The target is a TPR-repeat-containing protein from Staphylococcus aureus, a putative component of menaquinone-cytochrome C reductase.

Target sequence: MEDIYKLIDDINLQKLENLDSRVNEAITTDNDDALFILGETLYNFGLMPQGLEVFRVLYHKYPDESELLIYLLKV

Starting nanobody (VHH) binder, numbered sequentially along the chain: QVQLVESGGGLVQAGGSLRLSCAASGSIFSNYVVGWYRQAPGKQRELVAAINGRGRTVYADSVKGRFTLSRDNAKNTVYLQMNSLKPEDTAVYYCNVVIGGQYWGQGTQVTVSS

This is the structural model for those sequences.
Amino acid sequence: MEDIYKLIDDINLQKLENLDSRVNEAITTDNDDALFILGETLYNFGLMPQGLEVFRVLYHKYPDESELLIYLLKV
Amino acid sequence: QVQLVESGGGLVQAGGSLRLSCAASGSIFSNYVVGWYRQAPGKQRELVAAINGRGRTVYADSVKGRFTLSRDNAKNTVYLQMNSLKPEDTAVYYCNVVIGGQYWGQGTQVTVSS
Repeated sequence: MEDIYKLIDDINLQKLENLDSRVNEAITTDNDDALFILGETLYNFGLMPQGLEVFRVLYHKYPDESELLIYLLKV
Repeated sequence: QVQLVESGGGLVQAGGSLRLSCAASGSIFSNYVVGWYRQAPGKQRELVAAINGRGRTVYADSVKGRFTLSRDNAKNTVYLQMNSLKPEDTAVYYCNVVIGGQYWGQGTQVTVSS
């Protein structure tokens, strides 16, 4: 149901209704490039709990991906 | 402060090609998602494509297979190659980056005649 492209578009337009449920549905996608972009979009807008959730999912798949360290090691 | 400059727009016949550029002040593109948006008269601005610092991309279904987004980090520039253009692609095209706040370029007009 959730189109990850539409979710990214809505975030960029500040249409944030039901964000948590939409992110939770989007993380089930097989499109990892879109997931990376979703996570980065969330972080860039300051939506940190949601962005971290996306990056934790990606980290489970790709624990050696250095791109994720930028986001997961922030304290 | 970030300034974005789009270029490459113009008038082209249907089936033709254009290449849009988005250049930014500073070296900010290597770490951030850059998006291309378009807005036709009377319509909402819509995302066309986005690219991250590692070259990962997403595309709207309406442009997939026809448009290609790429980046040149040395020039701090993102390119949108638009092929097989259709009259419905007519719009002002904007590039965008979010760094604490949203930054938009001035827009470049693309007009596709039939």

All structures and binding effects here come from computed models of the complex, not from measurements.

## Mutant 1

What happens when binder CDR3 changes from V to F at position 98?

Predicted affinity is higher than for the starting design, and this mutant becomes the parent, the design on which further mutations are made. V98 lies against target N44 and F45, whereas F98 packs against target I8 and N12. The larger ring probably reaches surface that valine cannot. Elsewhere, binder R54 gains a salt bridge to target E67, while the framework loses hydrogen bonds to target D9 and K15.

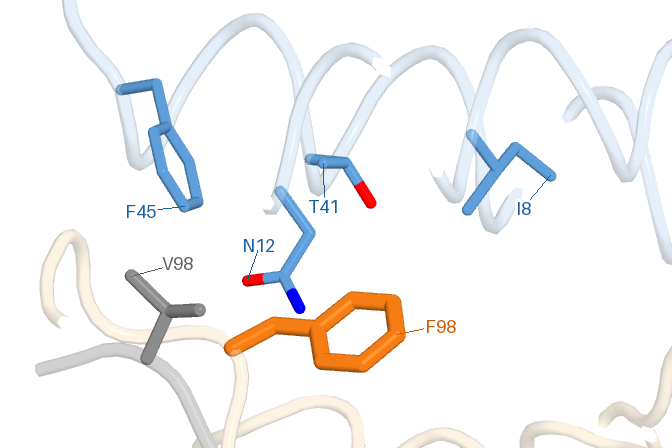
V to F at position 98, with the old binder laid onto the new pose, the old side chain gray, the new one orange, and target I8, N12, T41 and F45 blue. Throughout, dashed lines are the polar contacts of just the one model drawn; some don't hold up in repeat predictions, and the text doesn't count them.

## Mutant 2

How does the binder fare with R to M at position 56 and V to I at position 58, both in CDR2?

It scores above the parent, and both mutations are kept. M56 gives up arginine's salt bridges to target D33, E65 and E67 but still rests against D33, F36 and I37. I58 keeps target A34 and trades I37 for Y5 and I8, while the backbones of binder L47 and V48 gain hydrogen bonds to target Y5. Nonpolar packing may matter more here than the lost charge pairs, though neither mutation can be credited separately.

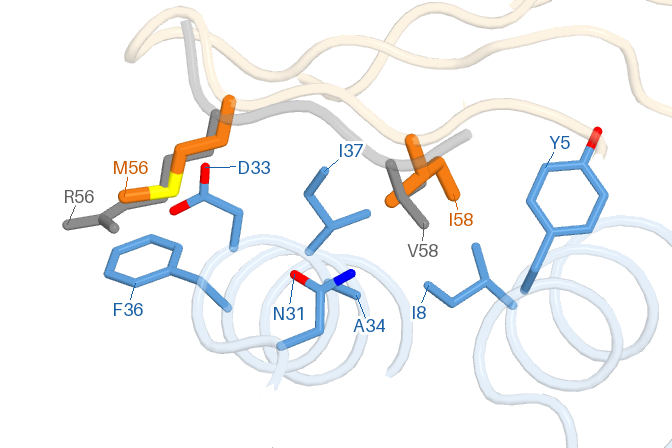
R to M at position 56 and V to I at position 58, with target Y5, I8, N31, D33, A34, F36 and I37.

## Mutant 3

What follows from F to H at position 98 together with I to V at position 99, in CDR3?

The mutant ranks far lower, so the parent stays. In the parent, F98 packs against target I8 and N12, and I99 only grazes target N44 and F45. The mutant cannot be placed reliably, so its contacts are unknown. A polar histidine may be a poor substitute beside target I8, but the valine could also contribute.

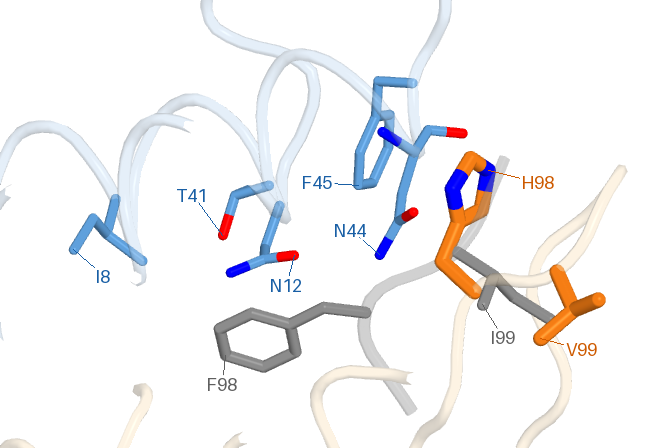
F to H at position 98 and I to V at position 99, with target I8, N12, T41, N44 and F45.

## Mutant 4

What does I to S at position 99 do on its own?

Predicted affinity is much lower, and the mutant is set aside. I99 lightly brushes target N44 and F45, while S99 makes no consistent contact. Binder Y32 loses its packing against target N44 and binder Y37 its hydrogen bond to target D9, although other contacts form. The small polar side chain may act indirectly, by changing how CDR3 sits.

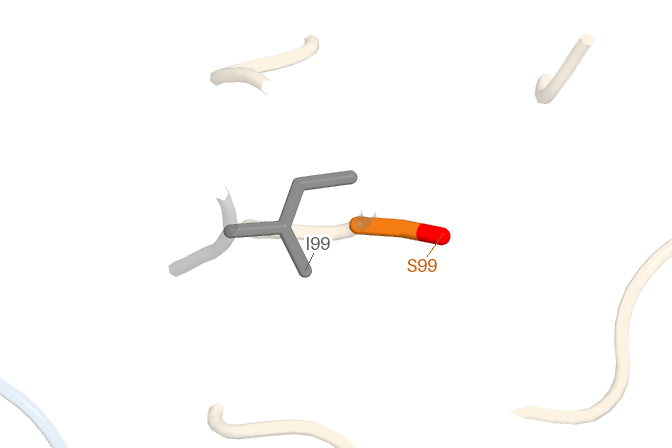
I to S at position 99, with the old binder laid onto the new pose and no target residue near enough to draw.

## Mutant 5

What comes of combining V to M at position 34, T to A at position 57, I to S at position 99 and G to E at position 100?

This combination ranks higher and becomes the parent. In CDR3, E100 packs against target F45, which glycine only skims, and S99 lightly touches target N12 and F45. Position 34 in CDR1 has no lasting contact before or after, and position 57 in CDR2 stays at the fringe of target D33 and I37. Binder I58 adds packing against target I37.

Glutamate's methylene groups plausibly give the target's F45 ring a surface to lie on, but its contribution is not isolated. The serine that lowers predicted affinity alone is carried forward here, so its effect may depend on the other mutations or be outweighed by them.

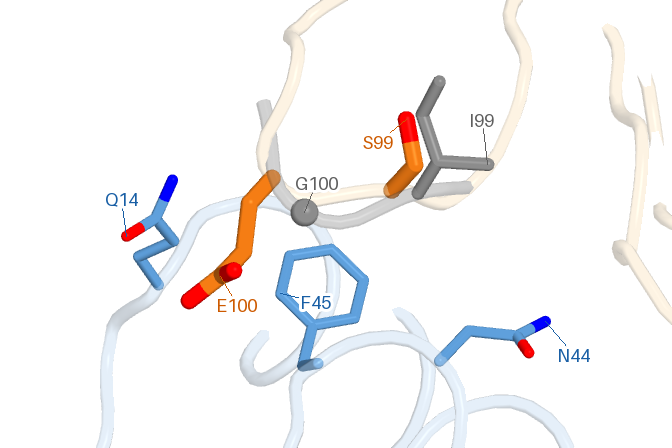
G to E at position 100 and I to S at position 99, with target Q14, N44 and F45.

## Mutant 6

How does S to P at position 99 compare with the parent?

It scores far below and is dropped. S99 has only glancing contact with target N12 and F45, and the proline mutant yields no trustworthy model of the complex. Proline restricts the backbone and removes an amide hydrogen, which could disturb the neighboring binder residues F98 and E100.

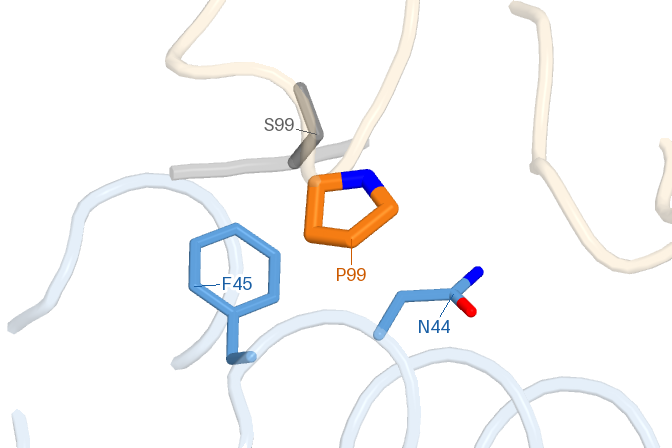
S to P at position 99, laid onto the parent's pose, with target N44 and F45.

## Mutant 7

What is the effect of R to K at position 54 with I to F at position 58, in CDR2?

Predicted affinity is lower, and neither mutation is kept. K54 preserves arginine's packing against target F36 and its salt bridges to E65 and E67. F58 keeps target Y5, I8 and I37 but loses A34, and binder L47 and V48 lose their backbone hydrogen bonds to target Y5. The bulky ring is the likelier cause, although the pair is only tested together.

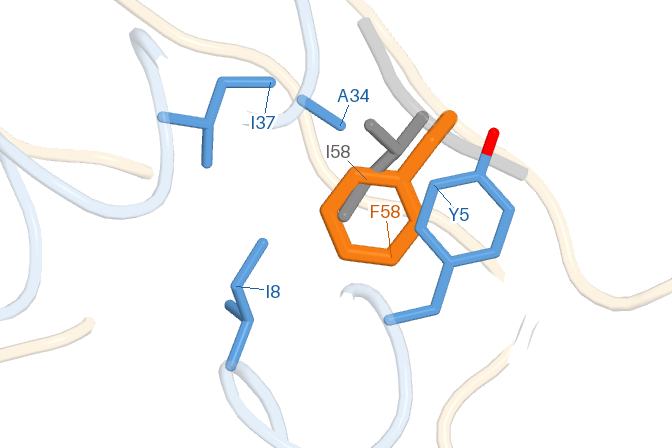
I to F at position 58, with target Y5, I8, A34 and I37.

## Mutant 8

Where does a CDR2 with A to V at position 50 and N to R at position 52 rank?

It ranks far lower, leaving the parent in place. A50 just reaches target I37, while N52 packs against target I37 and E40 and hydrogen-bonds to E40. No dependable pose emerges for the mutant. Arginine could in principle pair with that glutamate, but there may be too little room for these larger side chains.

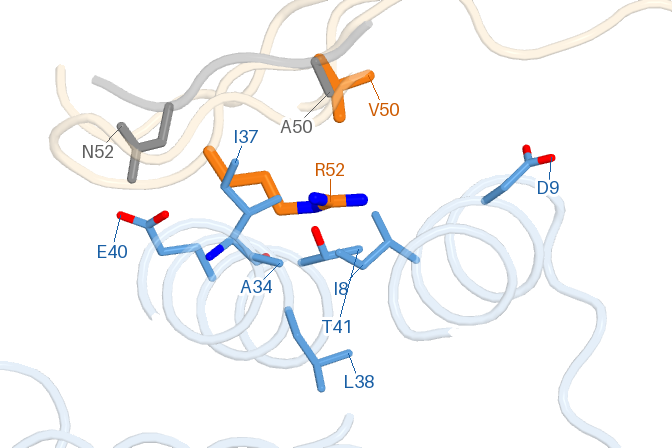
N to R at position 52 and A to V at position 50, laid onto the parent's pose, with target I8, D9, A34, I37, L38, E40 and T41.

## Mutant 9

What happens with N to D at position 31, in binder CDR1?

The mutant scores above the parent and replaces it. Binder N31 hydrogen-bonds to target Y71, whereas D31 loses that bond and only brushes target N44. The mutation adds a negative charge with little change in size, but the contacts do not explain the gain.

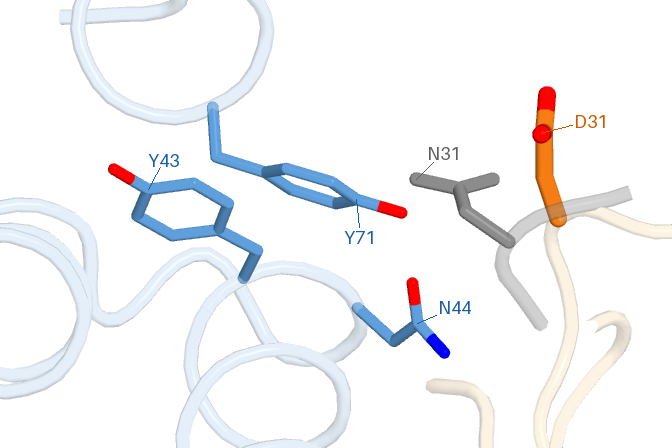
N to D at position 31, with target Y43, N44 and Y71.

## Mutant 10

What does I to V at position 58, a return to the starting residue, do now?

Predicted affinity is far lower, so isoleucine stays. I58 packs against target Y5, I8, A34 and I37, but the mutant adopts a different pose, with V58 against target S66, L69 and I70. Isoleucine's extra carbon probably helps fill the original nonpolar patch. Valine does occupy part of that patch in the starting design, so the move seems to depend on the rest of the sequence.

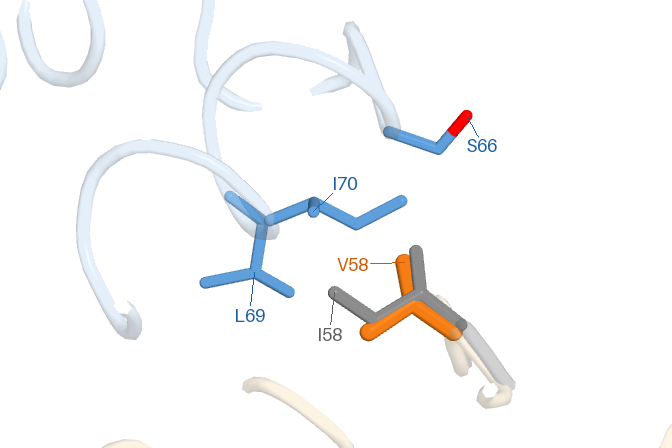
I to V at position 58, with the old binder laid onto the new pose, beside target S66, L69 and I70.

## Mutant 11

How does A to W at position 57, in CDR2, turn out?

It ranks far below the parent and is discarded. A57 makes only marginal contact with target D33 and I37, and the tryptophan mutant has no reliable placement. So large a ring may disrupt the packing of binder M56 and I58 on either side.

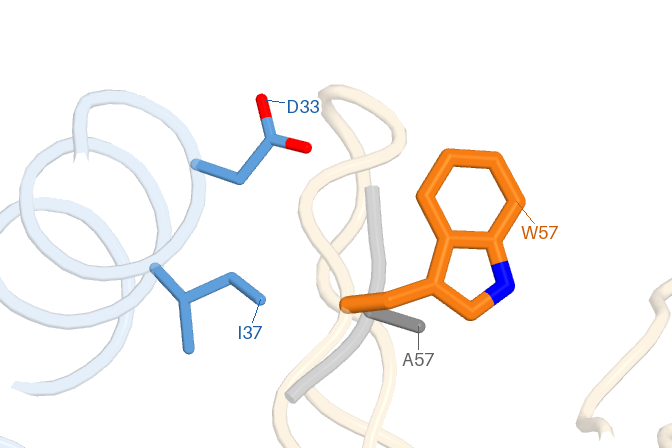
A to W at position 57, laid onto the parent's pose, with target D33 and I37.

## Mutant 12

What results from M to L at position 56, in CDR2?

The mutant scores below the parent, which keeps methionine. L56 retains target D33 and F36 and adds I37, and CDR3 gains contacts with target T41 and N12, but binder I58 loses target I8. Branched leucine may fit less easily than flexible methionine, nudging I58. Added contacts do not guarantee higher predicted affinity.

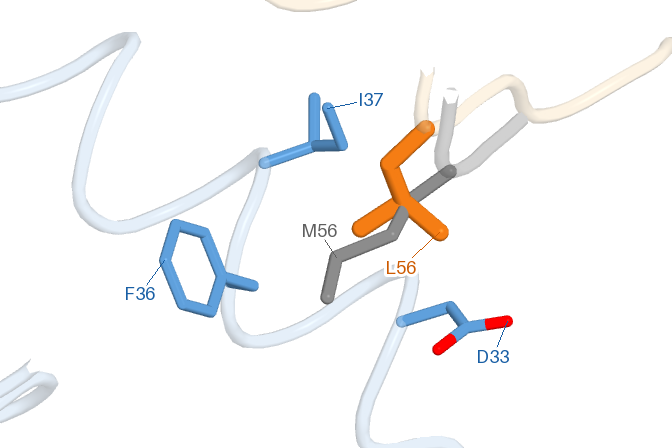
M to L at position 56, with target D33, F36 and I37.

## Mutant 13

How does the binder respond to Y to W at position 59, in CDR2?

Its predicted affinity is much lower, and tyrosine is retained. Y59 grazes target Y5, while W59 has no persistent contact. Binder L47 loses both its packing and its backbone hydrogen bond to target Y5, and binder Y37 loses target L13. The larger ring seems to unsettle the framework's fit against the target.

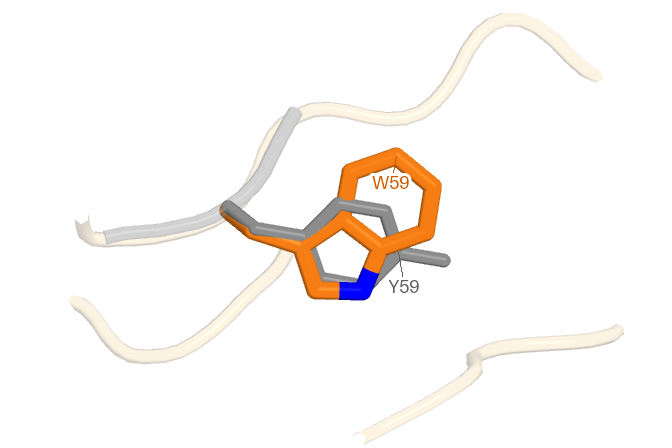
Y to W at position 59, with the old binder laid onto the new pose and no target residue near enough to draw.

## Mutant 14

What about N to L at position 52 together with Y to T at position 59?

The pair ranks far lower and is not carried forward. In the parent, N52 hydrogen-bonds to target E40 and Y59 skims target Y5, but the mutant's pose is too uncertain to interpret. Leucine's side chain cannot form that hydrogen bond, which is a plausible cost, though losing the tyrosine may matter too.

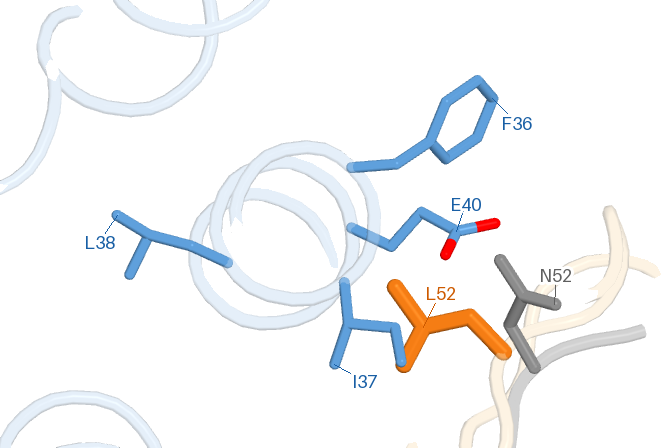
N to L at position 52, laid onto the parent's pose, with target F36, I37, L38 and E40.

## Mutant 15

What do V to I at position 33, in CDR1, and F to L at position 98, in CDR3, do together?

The mutant scores far below the parent, and both mutations are dropped. I33 packs against target E40 where valine meets I37. L98 only brushes target I8, N12 and F45, losing phenylalanine's close packing and its backbone hydrogen bond to target N44. The pose shifts, and binder Y37 loses target D9 and L13. Leucine may underfill the ring's space, or the larger residue at 33 may displace the binder.

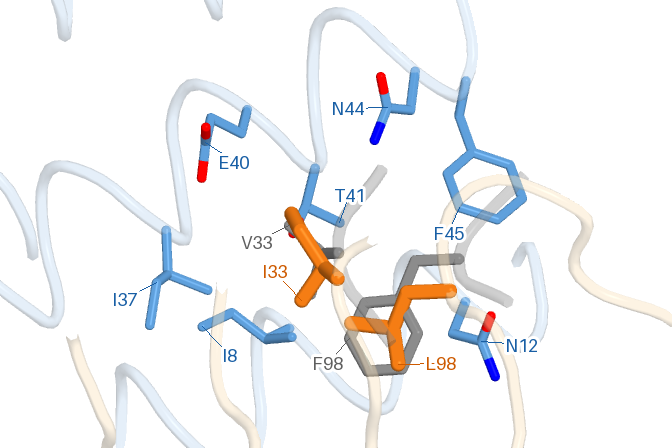
F to L at position 98 and V to I at position 33, with target I8, N12, I37, E40, T41, N44 and F45.

## Mutant 16

What is the result of D to M at position 31, A to L at position 50, M to T at position 56 and E to D at position 100?

Predicted affinity is far lower, and the parent stands. M31 and L50 pack against target Y71 and I37, respectively, where their predecessors hardly touch the target. However, T56 keeps target D33 but loses F36, and D100 loses target F45. Binder L47 also parts from target Y5. The shorter side chains at 56 and 100 may fall short of the target's aromatic rings, though no single mutation can be blamed.

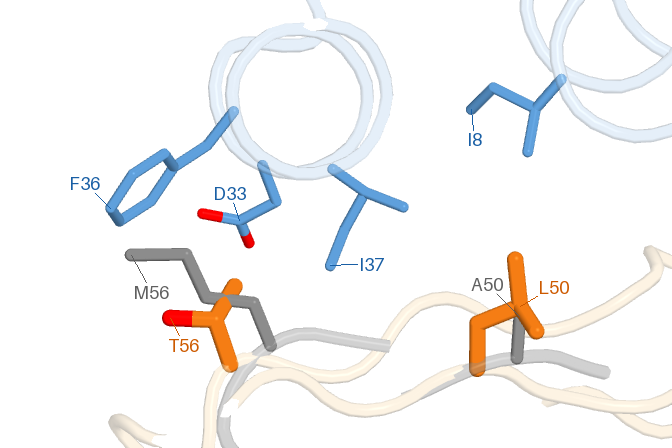
M to T at position 56 and A to L at position 50, with target I8, D33, F36 and I37.

## The final design

Mutant 9 is the best overall, with predicted affinity far higher than that of the starting design. Its mutations leave it with D31, M34, M56, A57, I58, F98, S99 and E100.

Final sequence: QVQLVESGGGLVQAGGSLRLSCAASGSIFSDYVMGWYRQAPGKQRELVAAINGRGMAIYADSVKGRFTLSRDNAKNTVYLQMNSLKPEDTAVYYCNVFSEGQYWGQGTQVTVSS

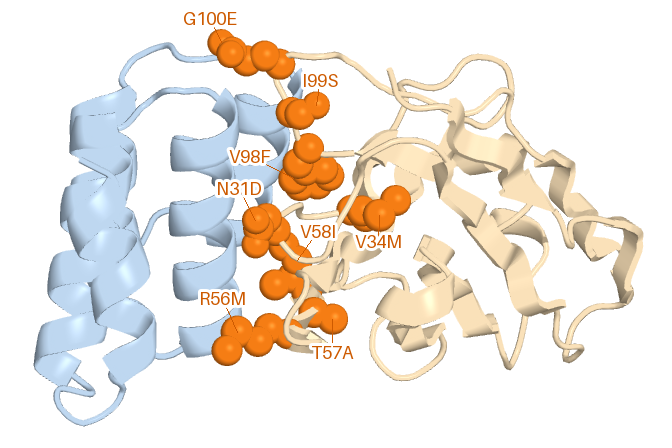
The whole final complex, with the target pale blue, the binder pale orange and the side chains that differ from the start as orange spheres.

## What this target wants from a binder

The predictions favor nonpolar side chains of well-matched size against the target's helices. Binder position 98 does best with phenylalanine against target I8 and N12, position 58 with isoleucine among target Y5, I8, A34 and I37, and position 56 with methionine against target D33 and F36. At position 100, a side chain long enough to reach target F45 appears useful.

The favored models also keep polar contacts: binder N52 with target E40, a positive residue at binder position 54 with target E67, and framework Y37 with target D9 and N12. The backbones of binder L47, V48 and A60 hydrogen-bond to target Y5, and several lower-ranking mutants lose part of this arrangement.

The predictions disfavor leucine at binder position 56, tryptophan at 57 or 59, valine at 58, and proline or an unaccompanied serine at 99. Phenylalanine at 58 and replacements for N52 or F98 also look unfavorable, though they are tested only alongside other mutations. Even positions that scarcely touch the target need care when they lie next to residues that carry the interface.